# Shaping an antibody against glutaredoxin

The target is glutaredoxin from Pseudomonadota: MSTAKVEIYTKAYCGYCFMAKRLLDKKGVEYTEYDITLGGPKRDEMLARKPDAMTVPQIFIDDAPVGGSDNLSALDREGKLDTLLGL

The starting antibody Fv (each chain numbered sequentially, with H: for heavy, L: for light and target residues unprefixed): VH: QVQLVESGGGLVKPGGSLRLSCAASGFTFSDYHMTWIRQAPGQGLEWVSYITFDGSEKYYADSVKGRFTISRDNAKNSLFLQMNSLRVEDTAVYYCARMNPNFSLDVWGQGTTVTVSS VL: DIQMTQSPSSLSASVGDRVTITCRASQSVLIFANWYQQKPGKAPKLLIYAADYLQSGVPSRFSGSGSGTDFTLTISSLQPEDFATYYCQQSVSGSRPTFGQGTRLEIK

Co-folded model of the target and the binder:
């Protein structure tokens, strides 16, 4: 069972957002999704947490920035993601 | 009930024009990209055009670019396809379809038939 | 454009058979391949999205698999109502969506 706090910032019709969520779903972890398609306070929050964020998705595990879908996938290929998710 | 209903098909001569409409109901239309797909008699499915949920981007197959214009009116839950300079090879059943955020076409209308013939 | 090539173009099978239909993309579409069923005179119906997700209301005898360029639709035990034409489709974000040429599944 996951013990990590997982958050993801997404937009509608974002292929990499779908890919990132699919990976988390296949791991069986719960996560909080912030839809920033129309901007707003959650977009401002994302940029405060990771000022160099230029795209979605942006994933945070236990408040640490992971980056996007490619970064999440790379952690999984390297065998590091399960440990970060508390699995 | 989620529903899409096409209208505006008919018989037209080459070089003519038609305007297809698609009425949406049972869902928040302005949340979804919308698509036109056509199928010539006895043939497979061919993507024609799609338009983003807010209408800000429009995309066309090469075979119709410059002749067809996709548009939407989110206040009226309506999708349109203006077809100009029609050719015999445009003869088909035209479907409107909703594109889900998962990138599938999850809701389709019944189709409207366009026949381009001398 | 990304071409989607289905195999076979047509197939004869009996009720109860296991049926597989394949689709190959000319370049990677990641997981963004969908499968549709169409019966004569009817609009297509979504069966599978994102390679292997079963659409709500679709019987569990239908399944999908694959990623990248190679995708498969499987019907585990063919039923009389499954005789139809099947289409794959790619919908990679930012690309023009394209369909395979179709596979006609007929009763043997």
């Amino acid at each position: 069972m996951s013990t990590a706090k997982v958050e993801i910032y997404t937009k509608a019709y974002c292929g990499y957002c779908f890919m990132a969520k699919r990976l988390l779903d296949k791991k069986g972890v719960e996560y909080t999704e912030y839809d920033i398609t129309l901007g707003g306070p959650k977009r401002d929050e994302m940029l405060a947490r990771k000022p160099d964020a230029m795209t979605v998705p942006q994933i945070f595990i236990d408040d640490a920035p992971v980056g996007g879908s490619d970064n999440l996938s790379a952690l999984d290929r390297e065998g590091k993601l399960d440990t970060l998710l508390g699995l | 009930q989620v529903q899409l209903v096409e209208s505006g098909g008919g018989l037209v001569k080459p070089g003519g024009s038609l305007r297809l409409s698609c009425a949406a109901s049972g869902f928040t239309f302005s949340d979804y990209h919308m698509t036109w797909i056509r199928q010539a008699p006895g043939q497979g499915l061919e993507w024609v055009s799609y338009i983003t949920f807010d209408g800000s981007e429009k995309y066309y197959a090469d075979s119709v670019k410059g002749r067809f214009t996709i548009s939407r009116d989110n206040a009226k839950n309506s999708l349109f396809l203006q077809m100009n300079s029609l050719r015999v090879e445009d003869t088909a059943v035209y479907y409107c379809a909703r594109m889900n955020p998962n990138f599938s076409l999850d809701v389709w209308g019944q189709g409207t038939t366009v026949t381009v013939s001398s | 454009d990304i071409q989607m090539t289905q195999s076979p173009s047509s197939l004869s099978a009996s009720v109860g058979d296991r049926v597989t239909i394949t689709c190959r993309a000319s370049q990677s579409v990641l997981i963004f391949a969908n499968w549709y069923q169409q019966k004569p005179g009817k609009a297509p119906k979504l069966l599978i999205y994102a390679a292997d997700y079963l659409q709500s209301g679709v019987p569990s005898r239908f399944s999908g698999s694959g990623s990248g360029t190679d995708f498969t639709l499987t019907i585990s035990s063919l039923q009389p109502e499954d005789f139809a034409t099947y289409y794959c489709q790619q919908s990679v974000s930012g690309s023009r969506p394209t369909f395979g040429q179709g596979t006609r599944l007929e009763i043997k």

None of these antibodies has been made or assayed, so every structure and every effect on binding is a prediction.

## The loops around Y13 and F18

Q: What do H:P101I and H:S104T do to the starting design?

A: The modelled interaction gets much weaker. H:P101 originally rests against Y13, H:S104 has no steady contact, and the mutant cannot be placed reliably on the target. The starting design remains the parent sequence, the best so far, on which each new mutant is built.

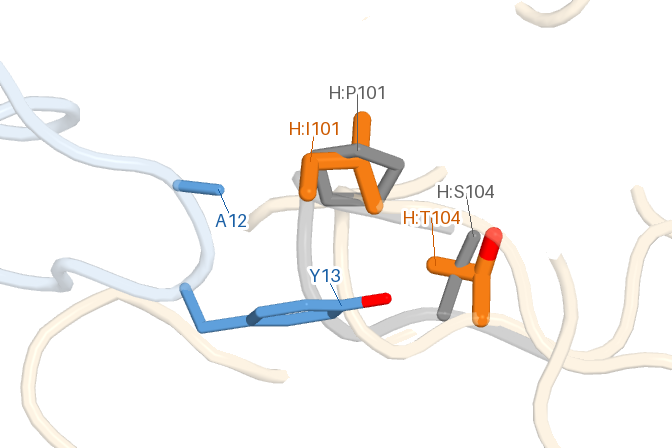
H:P101I and H:S104T near A12 and Y13, with old side chains gray, new ones orange and target residues blue. In every panel, a dashed line is a polar contact in that particular model; some don't hold up in repeat predictions, and the text doesn't count them.

Q: How does L:L30I fare with L:Y53W?

A: It leaves the modelled interaction far weaker. L:L30 has no lasting contact here, while L:Y53 lies against F18 and R22. Tryptophan may be too bulky there, but there is no trustworthy pose to check.

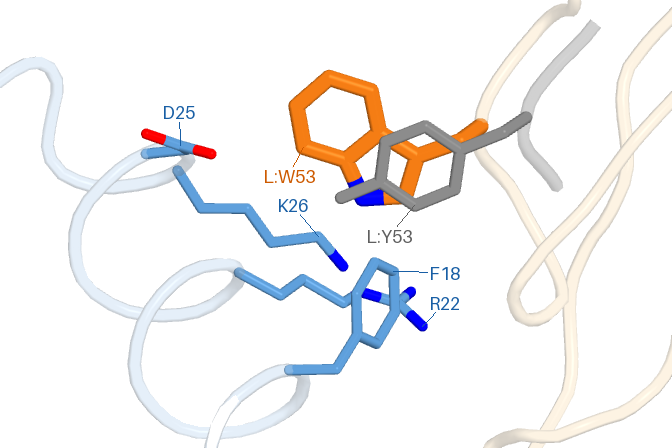
L:Y53W beside F18, R22, D25 and K26.

Q: What about H:F53Q and L:D52S?

A: The modelled interaction weakens sharply, with no clear binding arrangement. The substitutions remove a ring that touches Y13 and T37 and a carboxylate that pairs with R22 and K26. Either loss could be responsible.

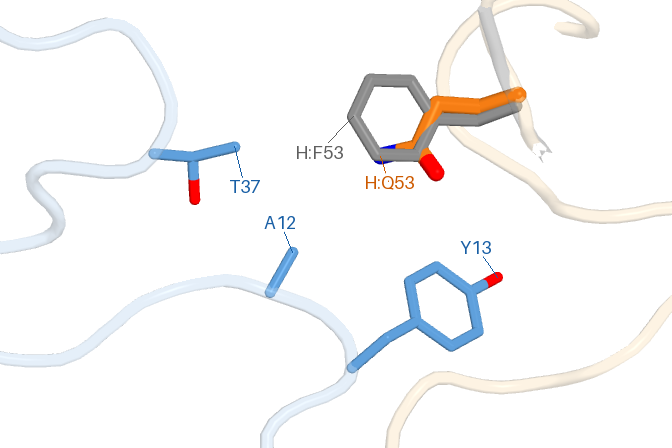
H:F53Q near A12, Y13 and T37, overlaid on the parent's pose.

Q: What happens when H:P101I comes with H:F103Y?

A: The modelled interaction gets weaker. Isoleucine still touches Y13, and the new tyrosine hydrogen-bonds to that residue's backbone. However, the phenylalanine's contacts with C14 and G15 disappear, and H:F53 leaves T37. The added bond may not repay the lost packing.

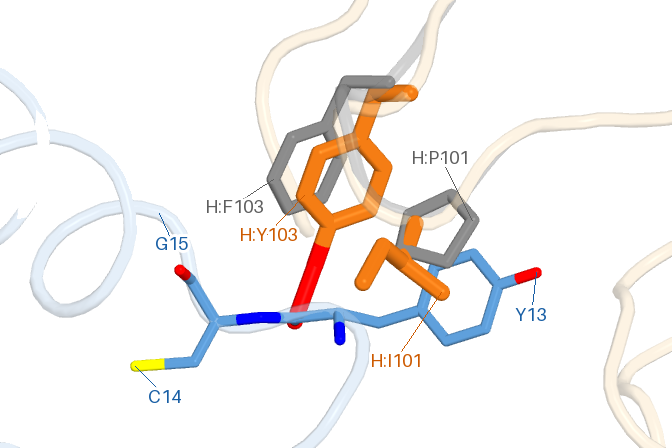
H:F103Y and H:P101I beside Y13, C14 and G15.

Q: What comes of H:M99V and L:Y53D?

A: The modelled interaction is about the same, so the parent sequence stays. Valine keeps methionine's packing on Y13 and its backbone hydrogen bond, which needs no particular side chain. Aspartate only grazes F18 and R22, hinting that the L:Y53 ring is dispensable.

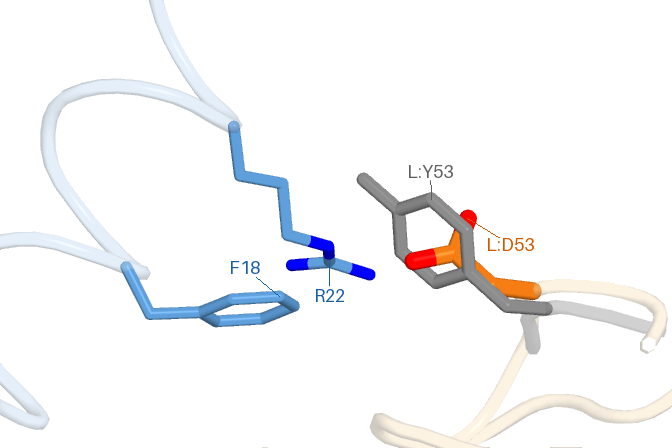
L:Y53D next to F18 and R22.

Q: How do H:N100Y and H:N102I play out?

A: The modelled interaction gets stronger, and this mutant becomes the parent sequence. H:N102 touches F18, whereas H:I102 reaches both Y13 and F18. H:N100 brushes Y13, and its replacement has no steady contact. Elsewhere, L:Y49 gains packing against F18, H:M99 and H:P101 lose theirs against Y13, and H:F103 leaves C14. A nonpolar side chain between two aromatic rings plausibly explains the gain, though neither substitution is tested alone.

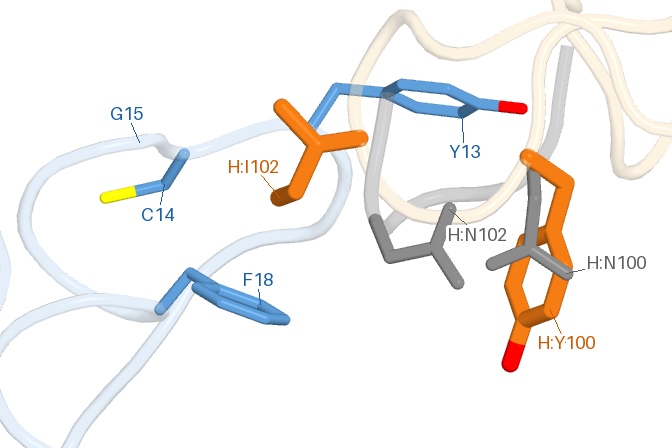
H:N102I and H:N100Y with Y13, C14, G15 and F18.

## Aromatic contacts on both chains

Q: With that pair carried forward, what do H:Y32L and L:F32Q do?

A: They make the modelled interaction much weaker and leave the pose uncertain. H:Y32 only skims Y13, but L:F32 covers G15, F18 and M19. Polar glutamine probably suits that greasy patch poorly.

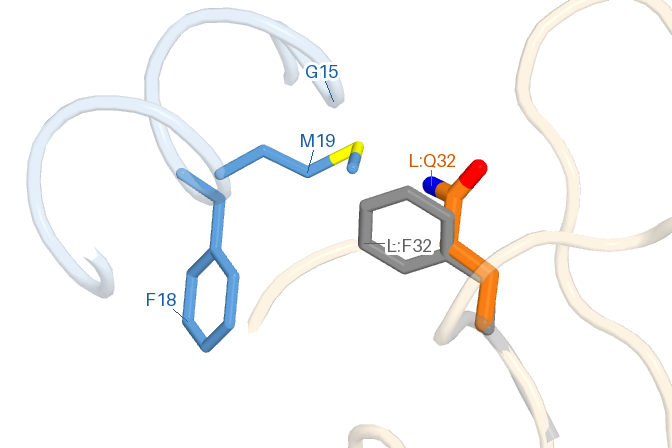
L:F32Q against G15, F18 and M19, superimposed on the parent's pose.

Q: What is the effect of H:F53Y with L:Y53E?

A: The result is a weaker modelled interaction. H:Y53 retains the contacts with Y13 and T37, while L:E53 trades packing on F18 and R22 for a salt bridge to R22. Burying either new polar group could carry a cost, but the contacts do not settle the cause.

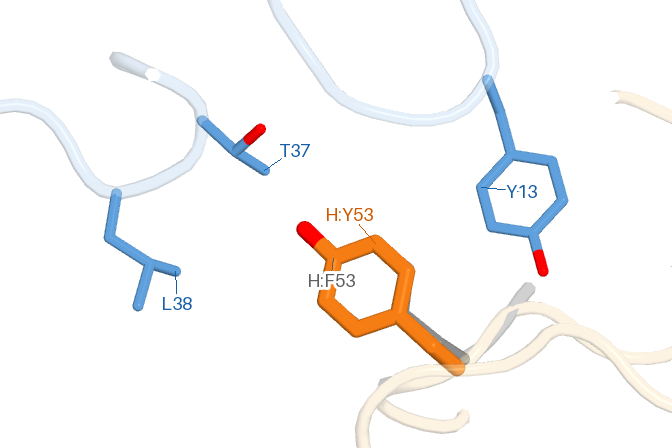
H:F53Y beside Y13, T37 and L38.

Q: Where do H:M99N and H:I102D lead?

A: To a far weaker modelled interaction, without a dependable pose. In the parent sequence, H:M99 makes a backbone hydrogen bond to Y13, and H:I102 spans Y13 and F18. Aspartate would bring a charge between those rings, which is likely unfavorable.

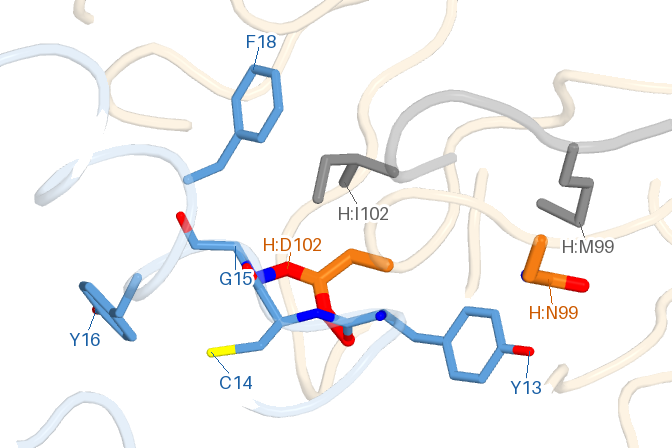
H:I102D and H:M99N near Y13, C14, G15, Y16 and F18.

Q: And H:M99Q together with H:F103L?

A: The modelled interaction weakens greatly. Both original residues engage Y13, through a backbone bond and ring packing respectively. Leucine may be a poor stand-in for a flat ring, although the mutant's placement is too uncertain to tell.

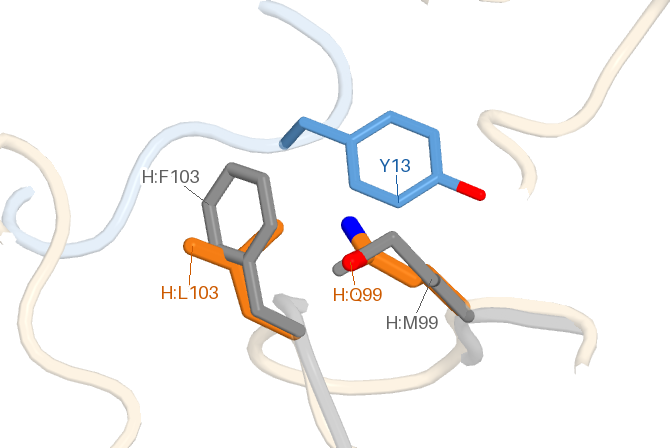
H:F103L and H:M99Q around Y13, laid over the parent's pose.

Q: What follows from H:F53A and L:F32L?

A: A much weaker modelled interaction follows, and no convincing complex emerges. One lost ring meets Y13 and T37, the other G15, F18 and M19. The replacements are still nonpolar, so size and shape appear to matter too.

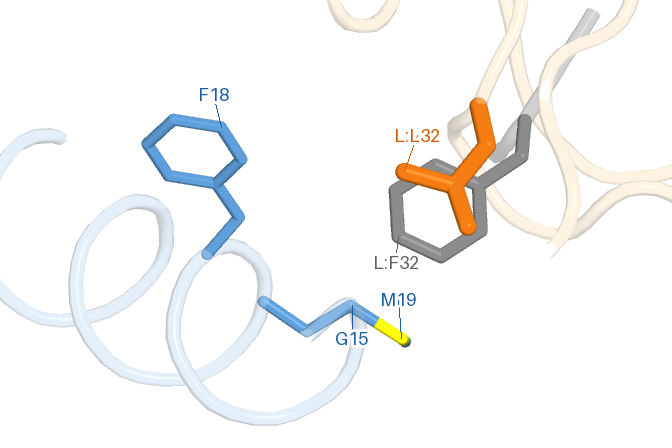
L:F32L facing G15, F18 and M19.

## The charged edge at R22 and K26

Q: How does the binder respond to L:D52E and L:Y53S?

A: Its modelled interaction gets stronger, and both substitutions join the parent sequence. L:D52 forms salt bridges with R22 and K26, while the longer glutamate keeps the K26 bridge and lies along R22. Serine gives up tyrosine's packing on F18 and R22 but hydrogen-bonds to R22, and L:A50 gains a backbone hydrogen bond to the same arginine. Together, the changes may give R22 a better-fitting polar niche.

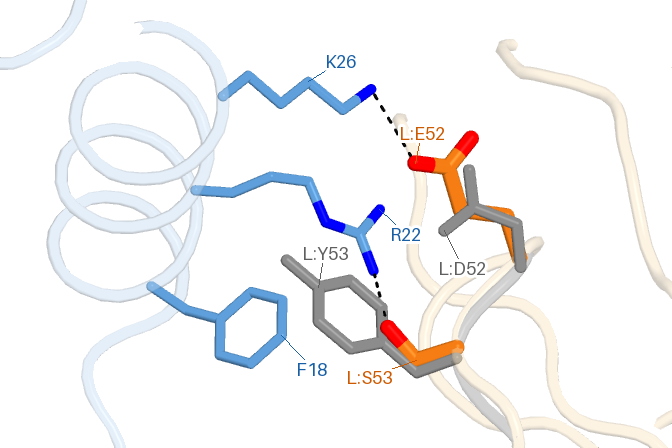
L:D52E and L:Y53S with F18, R22 and K26.

Q: From there, what do L:Y49F and L:E52D do?

A: The modelled interaction becomes far weaker. Framework position L:49 touches F18 with either ring. The shorter aspartate bridges to R22 instead of K26, and L:S53 loses its hydrogen bond. Glutamate's reach seems to matter, though the missing hydroxyl may also contribute.

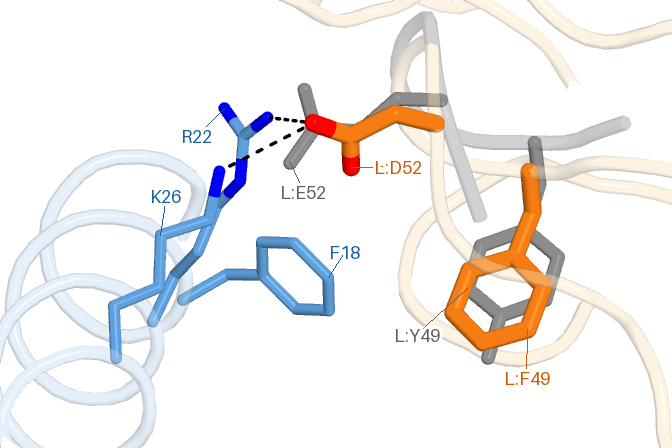
L:E52D and L:Y49F near F18, R22 and K26.

Q: What about H:F103W plus L:S53E?

A: This pair weakens the modelled interaction severely and yields no reliable pose. It enlarges a ring that rests on Y13 and replaces the serine bonded to R22. Crowding at either site could outweigh any attraction between glutamate and arginine.

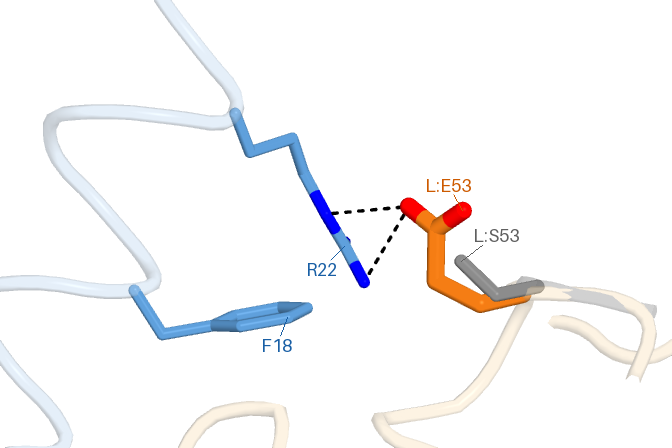
L:S53E beside F18 and R22.

Q: How does a mutant with H:Y32D and L:S53I do?

A: Its modelled interaction is much weaker and its pose unresolved. H:Y32 has only a glancing contact with Y13, while isoleucine cannot reproduce serine's side-chain bond to R22. Either that loss or the new heavy-chain charge might be to blame.

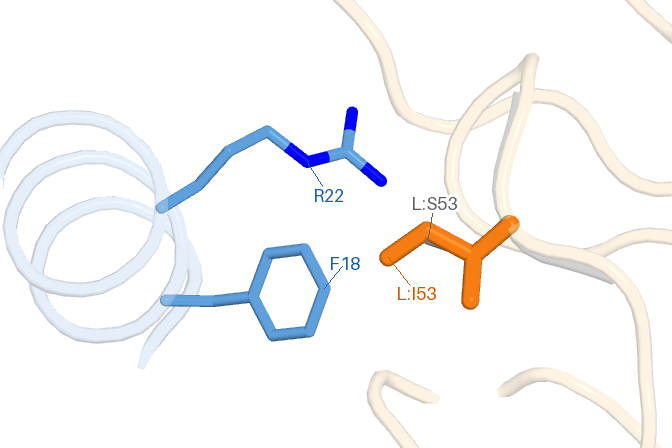
L:S53I near F18 and R22, mapped onto the parent's pose.

## Y13 and the neighboring helix

Q: What happens with H:D31Y and H:H33L?

A: The modelled interaction gets weaker. Position H:31 hardly reaches Y13 with either residue, and leucine keeps both histidine's packing and its backbone hydrogen bond to Y13. The contacts do not explain the decline.

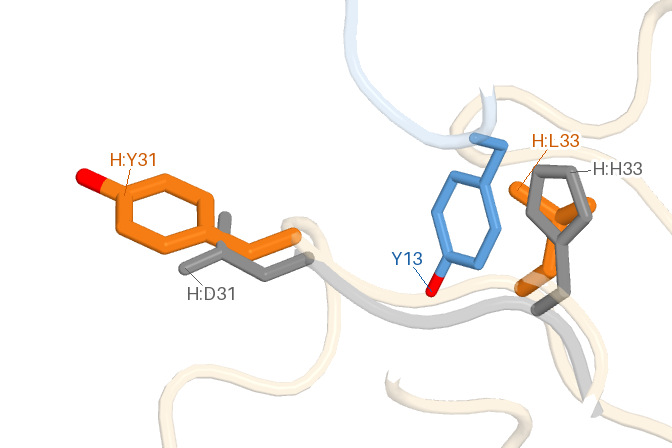
H:H33L and H:D31Y around Y13.

Q: What do H:F103I and L:F32L bring?

A: They bring a far weaker modelled interaction. H:I103 has no steady hold on Y13, and L:L32 keeps G15 but loses F18 and M19. H:F53 and H:I102 also leave Y13, and L:I31 leaves F18. New contacts form (H:F53 with L38, H:M99 with Y13 and a salt bridge from L:E52 to R22), but they apparently cannot replace the packing around the two rings.

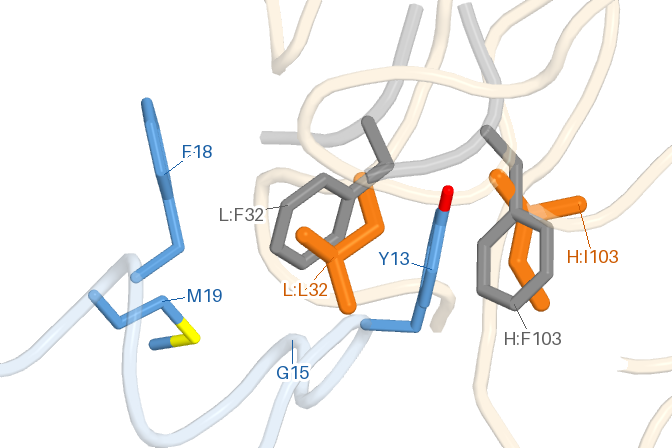
L:F32L and H:F103I with Y13, G15, F18 and M19.

Q: How does H:M99N combine with L:E52D?

A: The modelled interaction turns much weaker, with no well-defined complex. H:M99 has a backbone bond to Y13, and L:E52 touches R22 while pairing with K26. Both substitutions appear in earlier weakened mutants, but never alone, so their effects cannot be separated.

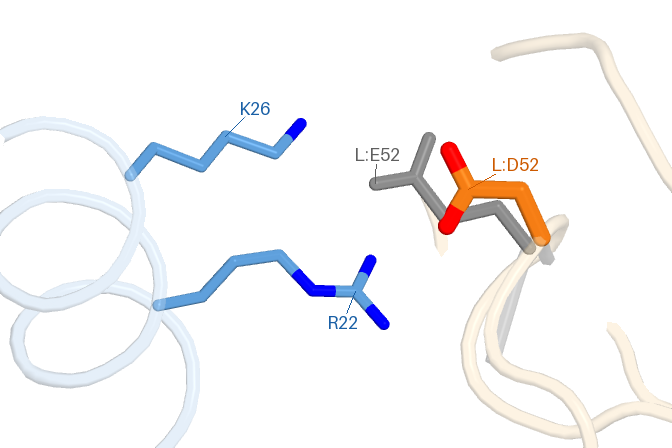
L:E52D near R22 and K26, set onto the parent's pose.

## What the glutaredoxin surface wants

The best design carries H:N100Y, H:N102I, L:D52E and L:Y53S: VH: QVQLVESGGGLVKPGGSLRLSCAASGFTFSDYHMTWIRQAPGQGLEWVSYITFDGSEKYYADSVKGRFTISRDNAKNSLFLQMNSLRVEDTAVYYCARMYPIFSLDVWGQGTTVTVSS VL: DIQMTQSPSSLSASVGDRVTITCRASQSVLIFANWYQQKPGKAPKLLIYAAESLQSGVPSRFSGSGSGTDFTLTISSLQPEDFATYYCQQSVSGSRPTFGQGTRLEIK

Its modelled interaction is much stronger than the starting design's, and its interface is predicted with moderate confidence.

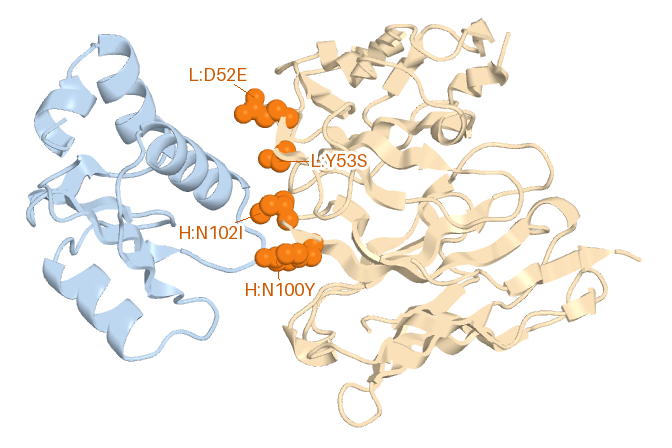
The whole final complex, with the target pale blue, the binder pale orange and side chains that differ from the start as orange spheres.

Every mutant pairs two substitutions, so preferences at single positions are inferences.

Around Y13, the predictions favor close, largely aromatic packing from H:H33, H:F53 and H:F103, with backbone hydrogen bonds from H:H33 and H:M99. At H:102 they favor a nonpolar side chain, such as isoleucine, that reaches both Y13 and F18.

On the helix, they favor broad hydrophobic cover. L:F32 lies over G15, F18 and M19, with L:I31 alongside, L:L30 against Y16 and M19, and L:Y49 and L:A50 against F18. At the charged edge, the preferred combination is glutamate at L:52, reaching K26, and a small hydrogen-bonding serine at L:53, facing R22.

The predictions argue against replacing the phenylalanines at H:53, H:103 and L:32, since every mutant that does so fares worse, even with another aromatic residue. They also discourage aspartate at H:102 and disturbing the glutamate and serine once both are in place. Overall, they favor polar contacts at the edge that leave the packing around Y13 and F18 largely intact.